# Fitting a minibinder to a DUF2190 family protein

The surface in question belongs to a DUF2190 family protein from Sporomusaceae: a largely hydrophobic patch of strands and loops, with exposed backbone and charged residues at its margins. A helical minibinder of 63 residues covers it. All structures and binding effects here are computed, with none measured.

Target sequence: MAKEFTFMQDDRSIDYTATADIVVGQVIPLGKICGIALTNIANGATGAVLLEGIGTCPSATGVNWGIGDELFWDDTANKITNVSTSNTHIGYAMNVKATADTTATVLLNY

Starting binder: PSVEELTRLYNELRIEAFKTAFRQWNIEVAAAKGAELDTAALEKFVKKIEKIMEERLARRLSQ

Predicted starting complex, target first:
């Protein structure tokens, strides 16, 4: 398919060289921010990692947050949380998250 | 109108359509979850999204 979206054709992704096997959709801590794997990336291979976008991720239960709250990736639990300690900035909440919700919608990295 | 002017109008309409849909979605999500809608937080975030969309458009047009 030829490129379909001219206004969103800016570089929204980077080339990332994996240090372990990565599956598509995996959240990758990149130091101060996170990226999302756009393909499976074998250990030592290079693949595209998304830096901007809107999507859903697993979220911690037992916590809640509001629209626009800063969110973090807990790479141990593999879930979004609102606790910053030892976790990597992933973005901002696109809507309210209730305590029982197991997923959250995030604006990536902005 | 020039092609440039038409393009800008199209993008302005797209931004306004997104903002309208985003507000409605948040109203519905809050209601479904039995949560109060924090209108001030919503409008603050709407402005953040609008600024992001405007900055991306400006960057593309300057290329």
């Amino acid at each position: 398919m030829a490129k379909e979206f001219t206004f969103m054709q800016d570089d929204r992704s980077i080339d990332y060289t994996a240090t372990a096997d990565i599956v598509v959709g995996q959240v990758i801590p990149l130091g101060k921010i996170c990226g999302i794997a756009l393909t499976n990336i074998a250990n030592g291979a290079t693949g595209a990692v998304l830096l901007e976008g809107i999507g859903t991720c697993p979220s911690a239960t037992g916590v809640n947050w509001g629209i626009g709250d800063e969110l973090f990736w807990d790479d141990t639990a593999n879930k979004i949380t609102n606790v910053s300690t030892s976790n990597t900035h992933i973005g901002y909440a696109m809507n309210v998250k209730a305590t029982a919700d197991t997923t959250a919608t995030v604006l990536l990295n902005y | 109108p020039s092609v440039e002017e038409l393009t800008r109008l199209y993008n302005e309409l797209r931004i306004e359509a997104f903002k309208t849909a985003f507000r409605q979605w948040n109203i519905e999500v809050a209601a479904a979850k039995g949560a109060e809608l924090d209108t001030a937080a919503l409008e603050k975030f709407v402005k953040k999204i609008e600024k992001i969309m405007e900055e991306r458009l400006a960057r593309r047009l300057s290329q």

At the outset, the binder's second helix lies along target Met94, Asn95 and Val96, while its third runs from target Ile67 past Tyr92 to Tyr110. Each variant is compared with the parent, the best design up to that point. Residues belong to the binder unless assigned to the target.

## Variant 1

As a result of p.Ile27Lys and p.Ala35Ile, predicted affinity is gained. Loop residue Ala35 rests on target Val96, and the longer isoleucine reaches target Ala98 too. Position 27, in helix 2, makes no lasting contact either way. Extra hydrophobic coverage is a plausible cause, though the swaps are not separated. Both carry forward.

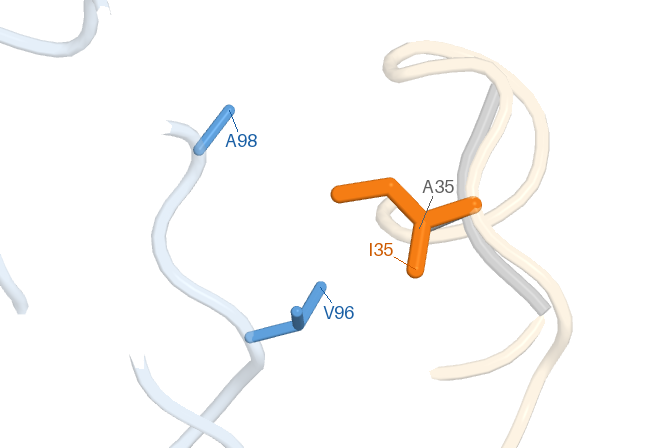
Binder p.Ala35Ile beside target Val96 and Ala98, with the old side chain gray, the new one orange and target residues blue. Only one of the repeated predictions is pictured each time, with dashes for its possible hydrogen bonds; some don't hold up in repeat predictions, and the text doesn't count them.

## Variant 2

After p.Ala30Val and p.Ile49Lys, predicted affinity is much lower, and no reliable complex emerges. In the parent, Ala30 of helix 2 grazes target Val96, and Ile49 of helix 3 leans on target Met94. A charge probably suits that greasy contact poorly, but valine could also crowd its site. Neither swap is kept.

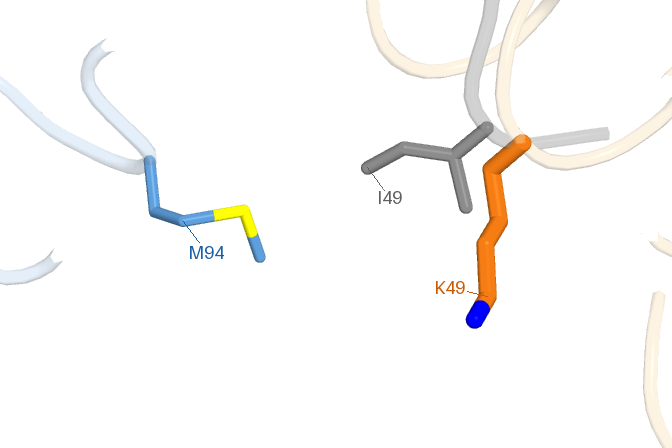
p.Ile49Lys near target Met94, laid onto the parent's pose.

## Variant 3

There is reason to expect that p.Phe22Tyr with p.Asn26Ala makes binding far weaker. The binder's placement becomes uncertain. In the parent's helix 2, Phe22 contacts target Met94, while Asn26 hydrogen-bonds to that residue's backbone and touches target Ile67 and Asn95. Alanine cannot supply that bond, making it the likelier culprit. The parent stands.

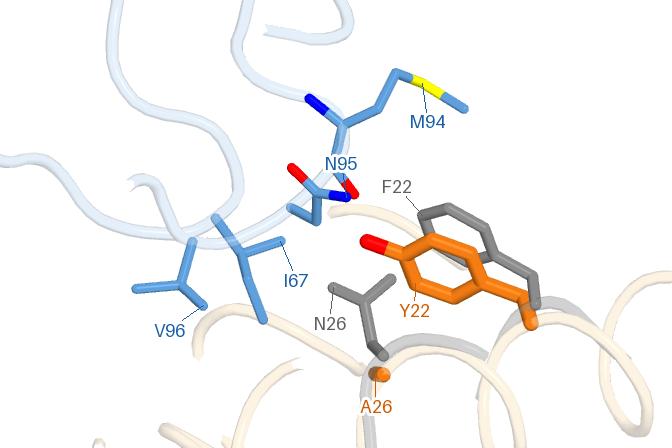
p.Asn26Ala and p.Phe22Tyr on the parent's pose, with target Ile67, Met94, Asn95 and Val96.

## Variant 4

As a variant of the parent, p.Val29Asn with p.Lys48Arg is predicted to bind far more weakly. It finds no convincing position. Val29 in helix 2 had rested on target Asn95; Lys48 in helix 3 had lain against target Tyr92 and Tyr110, bonding to the latter's backbone. Asparagine is a poorer helix former and arginine has a bulkier tip, so either might be responsible. Both are dropped.

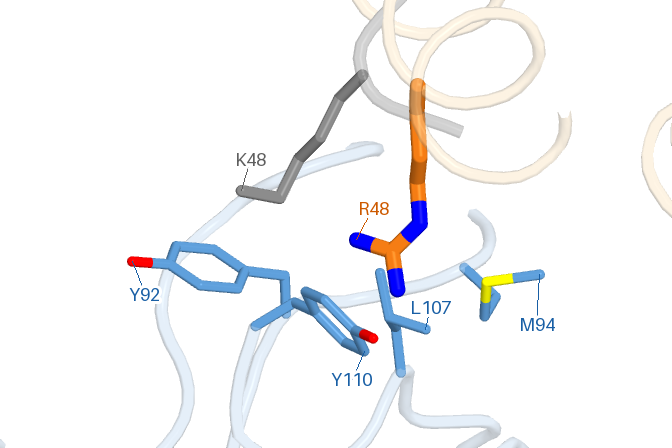
p.Lys48Arg on the parent's pose, near target Tyr92 and Tyr110.

## Variant 5

With p.Ala41His and p.Phe45Asn, much of the predicted affinity is lost, along with any dependable docking. In the parent's helix 3, Ala41 just brushes target Ile67, whereas Phe45 spans target Ile67, Gly68, Tyr92, Ala93, Met94 and Leu107. A small amide presumably fills that hydrophobic site badly, although histidine may share the blame. The parent remains.

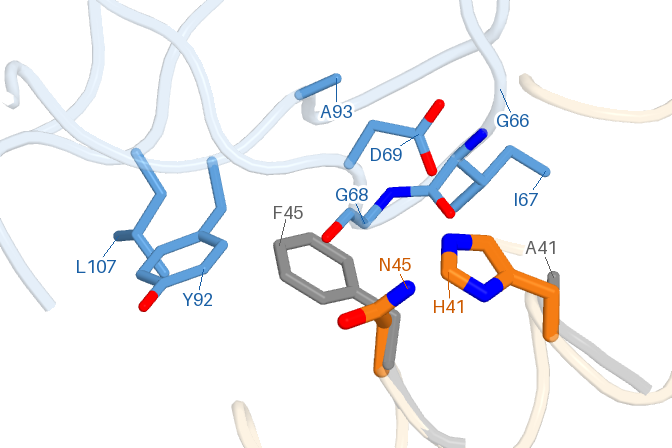
p.Phe45Asn and p.Ala41His on the parent's pose, near target Ile67, Gly68, Tyr92 and Leu107.

## Variant 6

After p.Ile52Lys and p.Arg56Lys, both in helix 3, computed affinity is about the same. Lys56 keeps the salt bridge to target Glu52 and avoids arginine's close approach to the like-charged target Arg12. Lys52, however, only skims target Tyr110, where isoleucine sat snugly. Ile49 picks up target Leu107, and Lys48 loses its backbone bond. These changes may cancel, and the parent is retained.

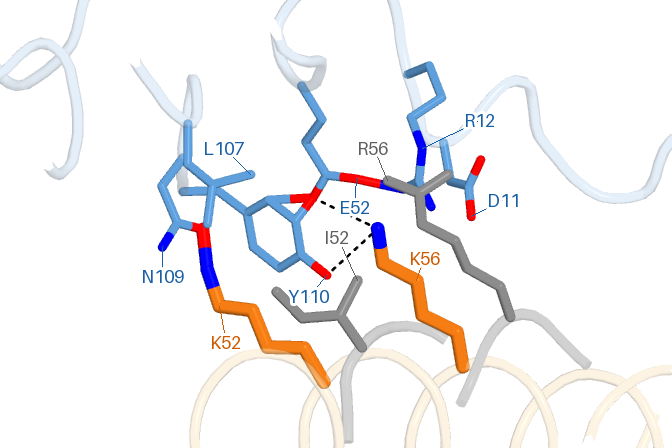
p.Arg56Lys and p.Ile52Lys with target Arg12, Glu52 and Tyr110.

## Variant 7

The single swap p.Phe45Tyr is expected to weaken binding. The ring keeps its other neighbours but loses target Leu107. The added hydroxyl probably fits this hydrophobic site poorly and shifts the ring. Phenylalanine stays.

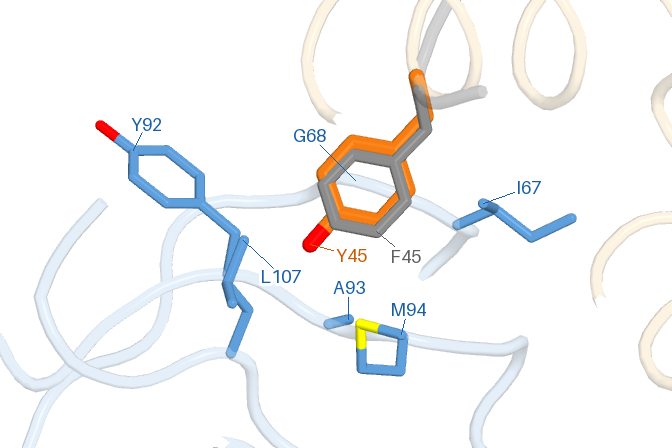
p.Phe45Tyr among target Ile67, Gly68, Tyr92, Ala93, Met94 and Leu107.

## Variant 8

The variant carrying p.Thr20Val and p.Phe22Tyr is a stronger predicted binder. Tyr22 preserves the contact with target Met94 and adds a hydrogen bond to its backbone, so here a hydroxyl finds a partner. Position 20, also in helix 2, stays clear of the target, though valine could help indirectly. Tolerance of Tyr22 points further toward the loss of Asn26 as the trouble in variant 3. This becomes the parent.

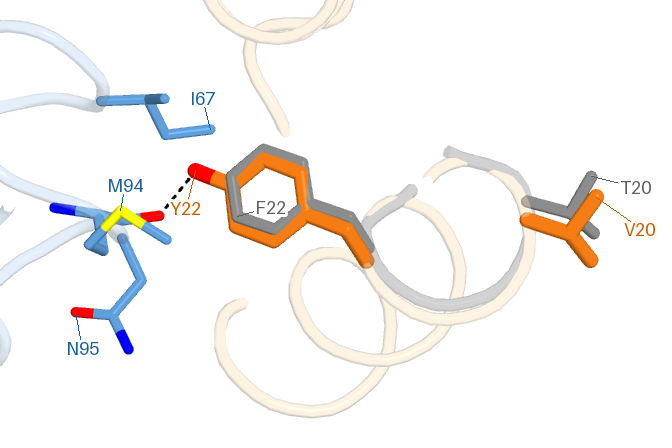
p.Phe22Tyr and p.Thr20Val, with target Ile67, Met94 and Asn95.

## Variant 9

As a result of p.Lys33Ile and p.Phe45Leu, predicted affinity falls sharply. No trustworthy arrangement remains. Lys33, in helix 2, had bonded to the backbone of target Val96 and paired with target Asp101; isoleucine can do neither. Leucine also offers less surface than the Phe45 ring. Both swaps are discarded.

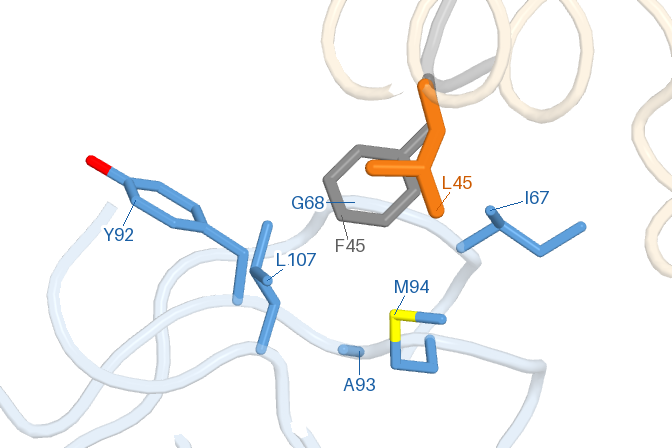
p.Phe45Leu on the parent's pose, near target Ile67, Tyr92, Met94 and Leu107.

## Variant 10

After p.Ala30Gly and p.Ala41Met, expected affinity is far lower, with no settled binding mode. The alanines had only fleeting contact with target Val96 and Ile67, respectively, which explains little. Glycine may loosen helix 2, or methionine may lack room. The parent is unchanged.

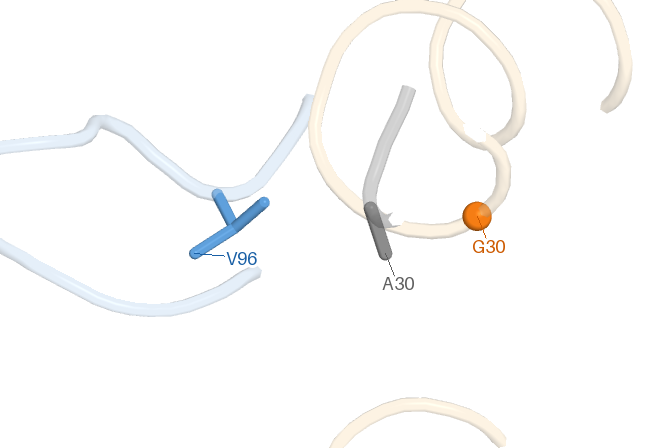
p.Ala30Gly on the parent's pose, beside target Val96.

## Variant 11

There is reason to expect that p.Tyr10Phe leaves binding essentially unchanged. Neither ring, in helix 1, engages the target consistently, so the hydroxyl seems to matter little in this parent. Tyrosine stays.

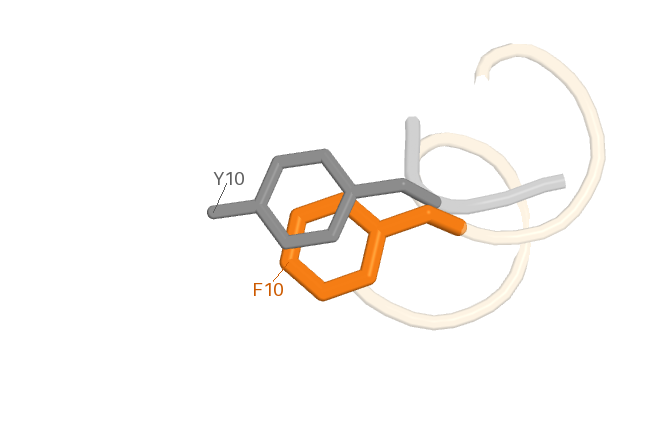
p.Tyr10Phe, with no target residue close enough to draw.

## Variant 12

With p.Trp25Gln and p.Ala30Ile, the design is a much weaker predicted binder and cannot be placed reliably. Trp25 in helix 2 had covered target Met94, Asn95 and Thr105, a broad footprint that glutamine is unlikely to match. Isoleucine also adds bulk where Ala30 grazed target Val96. Either could matter, and neither is kept.

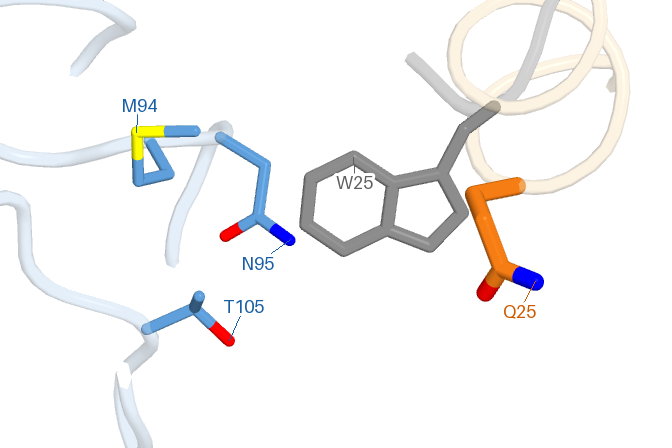
p.Trp25Gln on the parent's pose, with target Met94, Asn95 and Thr105.

## Variant 13

As a result of p.Leu13Gly alone, a great deal of predicted affinity is gained. This loop position, between helices 1 and 2, has no persistent target contact before or after. Yet helix 1 now engages: Val3 meets target Thr105, and Tyr10 meets target Ile54 and Leu107. Meanwhile Lys48 and Ile52 let go of target Tyr110. Glycine's backbone freedom probably permits a turn that brings helix 1 onto the target. This is the new parent.

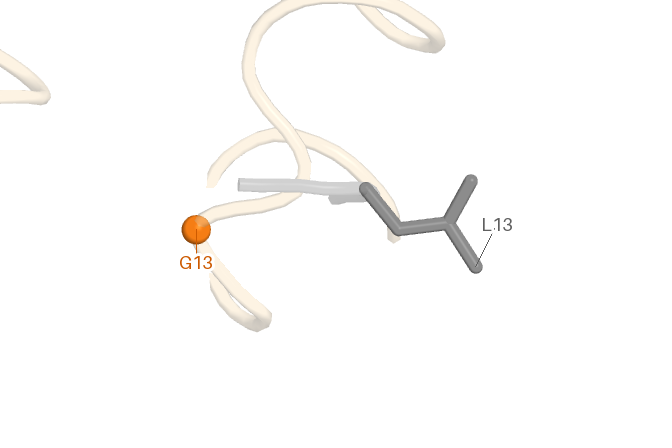
p.Leu13Gly, with the old binder laid onto the new pose and no target residue close enough to draw.

## Variant 14

After p.Tyr22Ile and p.Val29Tyr, predicted affinity is lower. Ile22 still touches target Met94 but cannot bond to its backbone. Tyr29 keeps target Asn95, reaches target Val96, and hydrogen-bonds to that valine's backbone and to target Asp101. However, Lys33 loses its own bond to target Val96, Ile35 leaves target Ala98, and contacts shift along helix 3. The new bonds may partly just replace old ones. The parent holds.

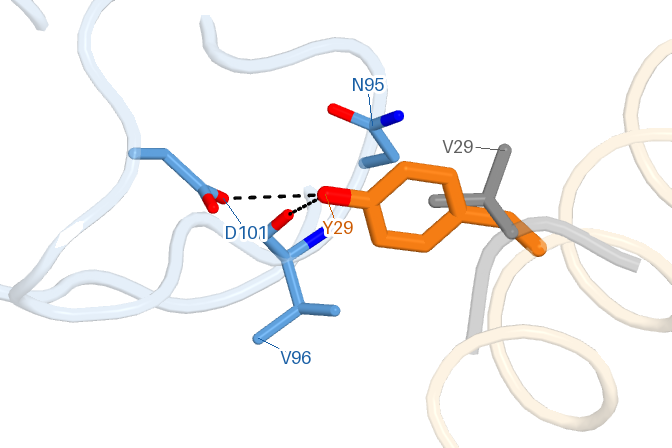
p.Val29Tyr with target Asn95, Val96 and Asp101.

## Variant 15

Together, p.Tyr22Ile and p.Phe45Met are expected to make binding weaker. Position 22 again forfeits its hydrogen bond, and flexible Met45 retains target Ile67, Gly68 and Tyr92 but misses target Met94 and Leu107. Ile35 and Leu42 also slip off target Ala98 and Ile67, respectively. Either swap could contribute, and both are dropped.

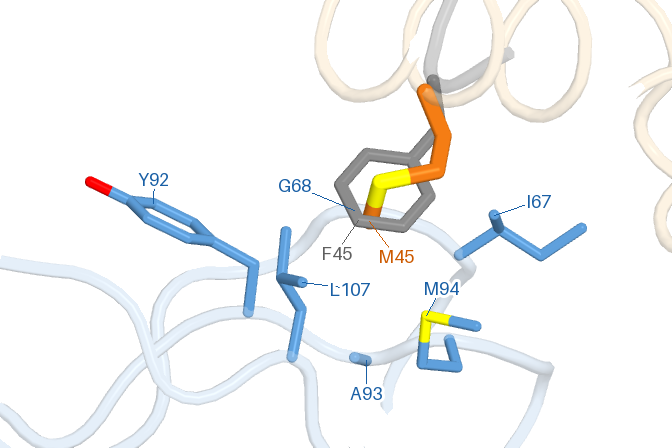
p.Phe45Met among target Ile67, Gly68, Tyr92, Met94 and Leu107.

## Variant 16

Relative to the parent, p.Leu37Lys with p.Ala41Gln is a far weaker predicted binder. Loop residue 37 gives up its faint touch on target Ile67. Gln41 settles against target Gly66 and Ile67, bonding to the latter's backbone, but Asn26, Ile35 and Arg56 lose packing with target Asn95, Ala98 and Glu52, respectively. The larger side chain may nudge the binder out of register, though the lost leucine could matter too. Neither carries forward.

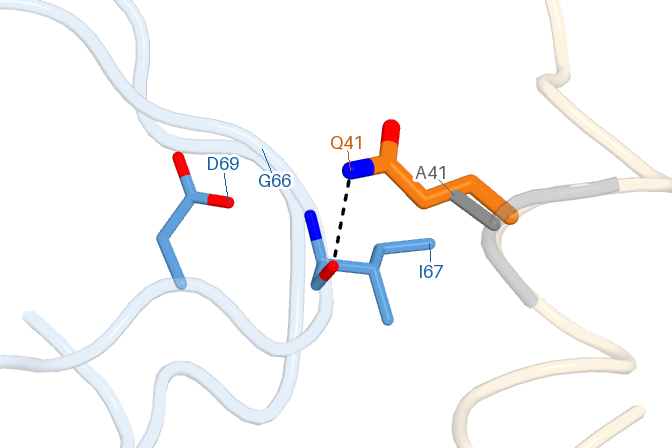
p.Ala41Gln beside target Gly66, Ile67 and Asp69.

## Variant 17

With p.Leu6Val and p.Phe45Leu, predicted affinity is neither clearly gained nor lost. Position 6 in helix 1 trades a glancing contact with target Ile54 for one with target Met94. Leu45 keeps only target Ile67 and Gly68. Tyr10 and Ile49 gain target Gly53 and Leu107, respectively, perhaps compensating, while Val3, Ile35 and Arg56 lose some packing. Leucine is thus tolerated here, which casts suspicion on the loss of Lys33 in variant 9, although that parent differed. The parent stays.

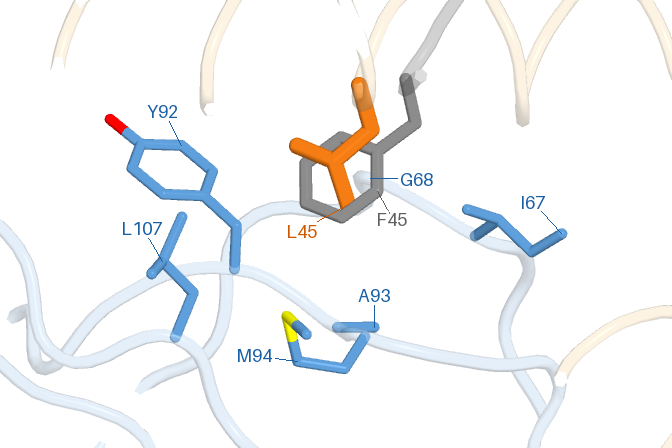
p.Phe45Leu among target Ile67, Gly68, Tyr92, Met94 and Leu107.

## What this target wants

The best design is variant 13, carrying p.Leu13Gly, p.Thr20Val, p.Phe22Tyr, p.Ile27Lys and p.Ala35Ile. Its interface is modelled with confidence, and its predicted binding is far stronger than at the start.

Final binder: PSVEELTRLYNEGRIEAFKVAYRQWNKEVAAAKGIELDTAALEKFVKKIEKIMEERLARRLSQ

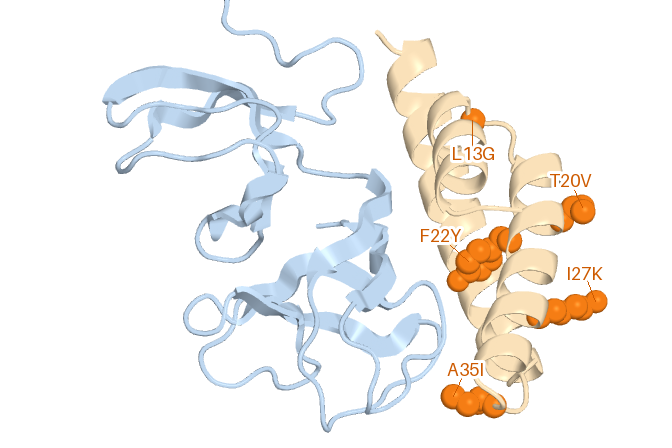
The final complex, with the target pale blue, the binder pale orange and side chains that differ from the start as orange spheres.

The predictions favor hydrophobic cover around target Met94, supplied by Tyr22, Trp25, Phe45 and Ile49, with Ile35 reaching target Val96 and Ala98. Exposed target backbone suits hydrogen-bond donors: Tyr22 and Asn26 at target Met94, and Lys33 at target Val96, where it also pairs with target Asp101. Positively charged Arg56 and Arg59 meet the acidic margin at target Glu52 and Asp11. Glycine at 13 appears to let Val3 and Tyr10 extend the interface to target Thr105, Ile54 and Leu107.

The predictions argue against polar groups at position 45 and, less directly, against charge at 49, shrinking Trp25 or removing the donors at 22, 26 and 33. Alanine looks safest at 30 and 41, where every replacement fared badly, though always alongside another swap.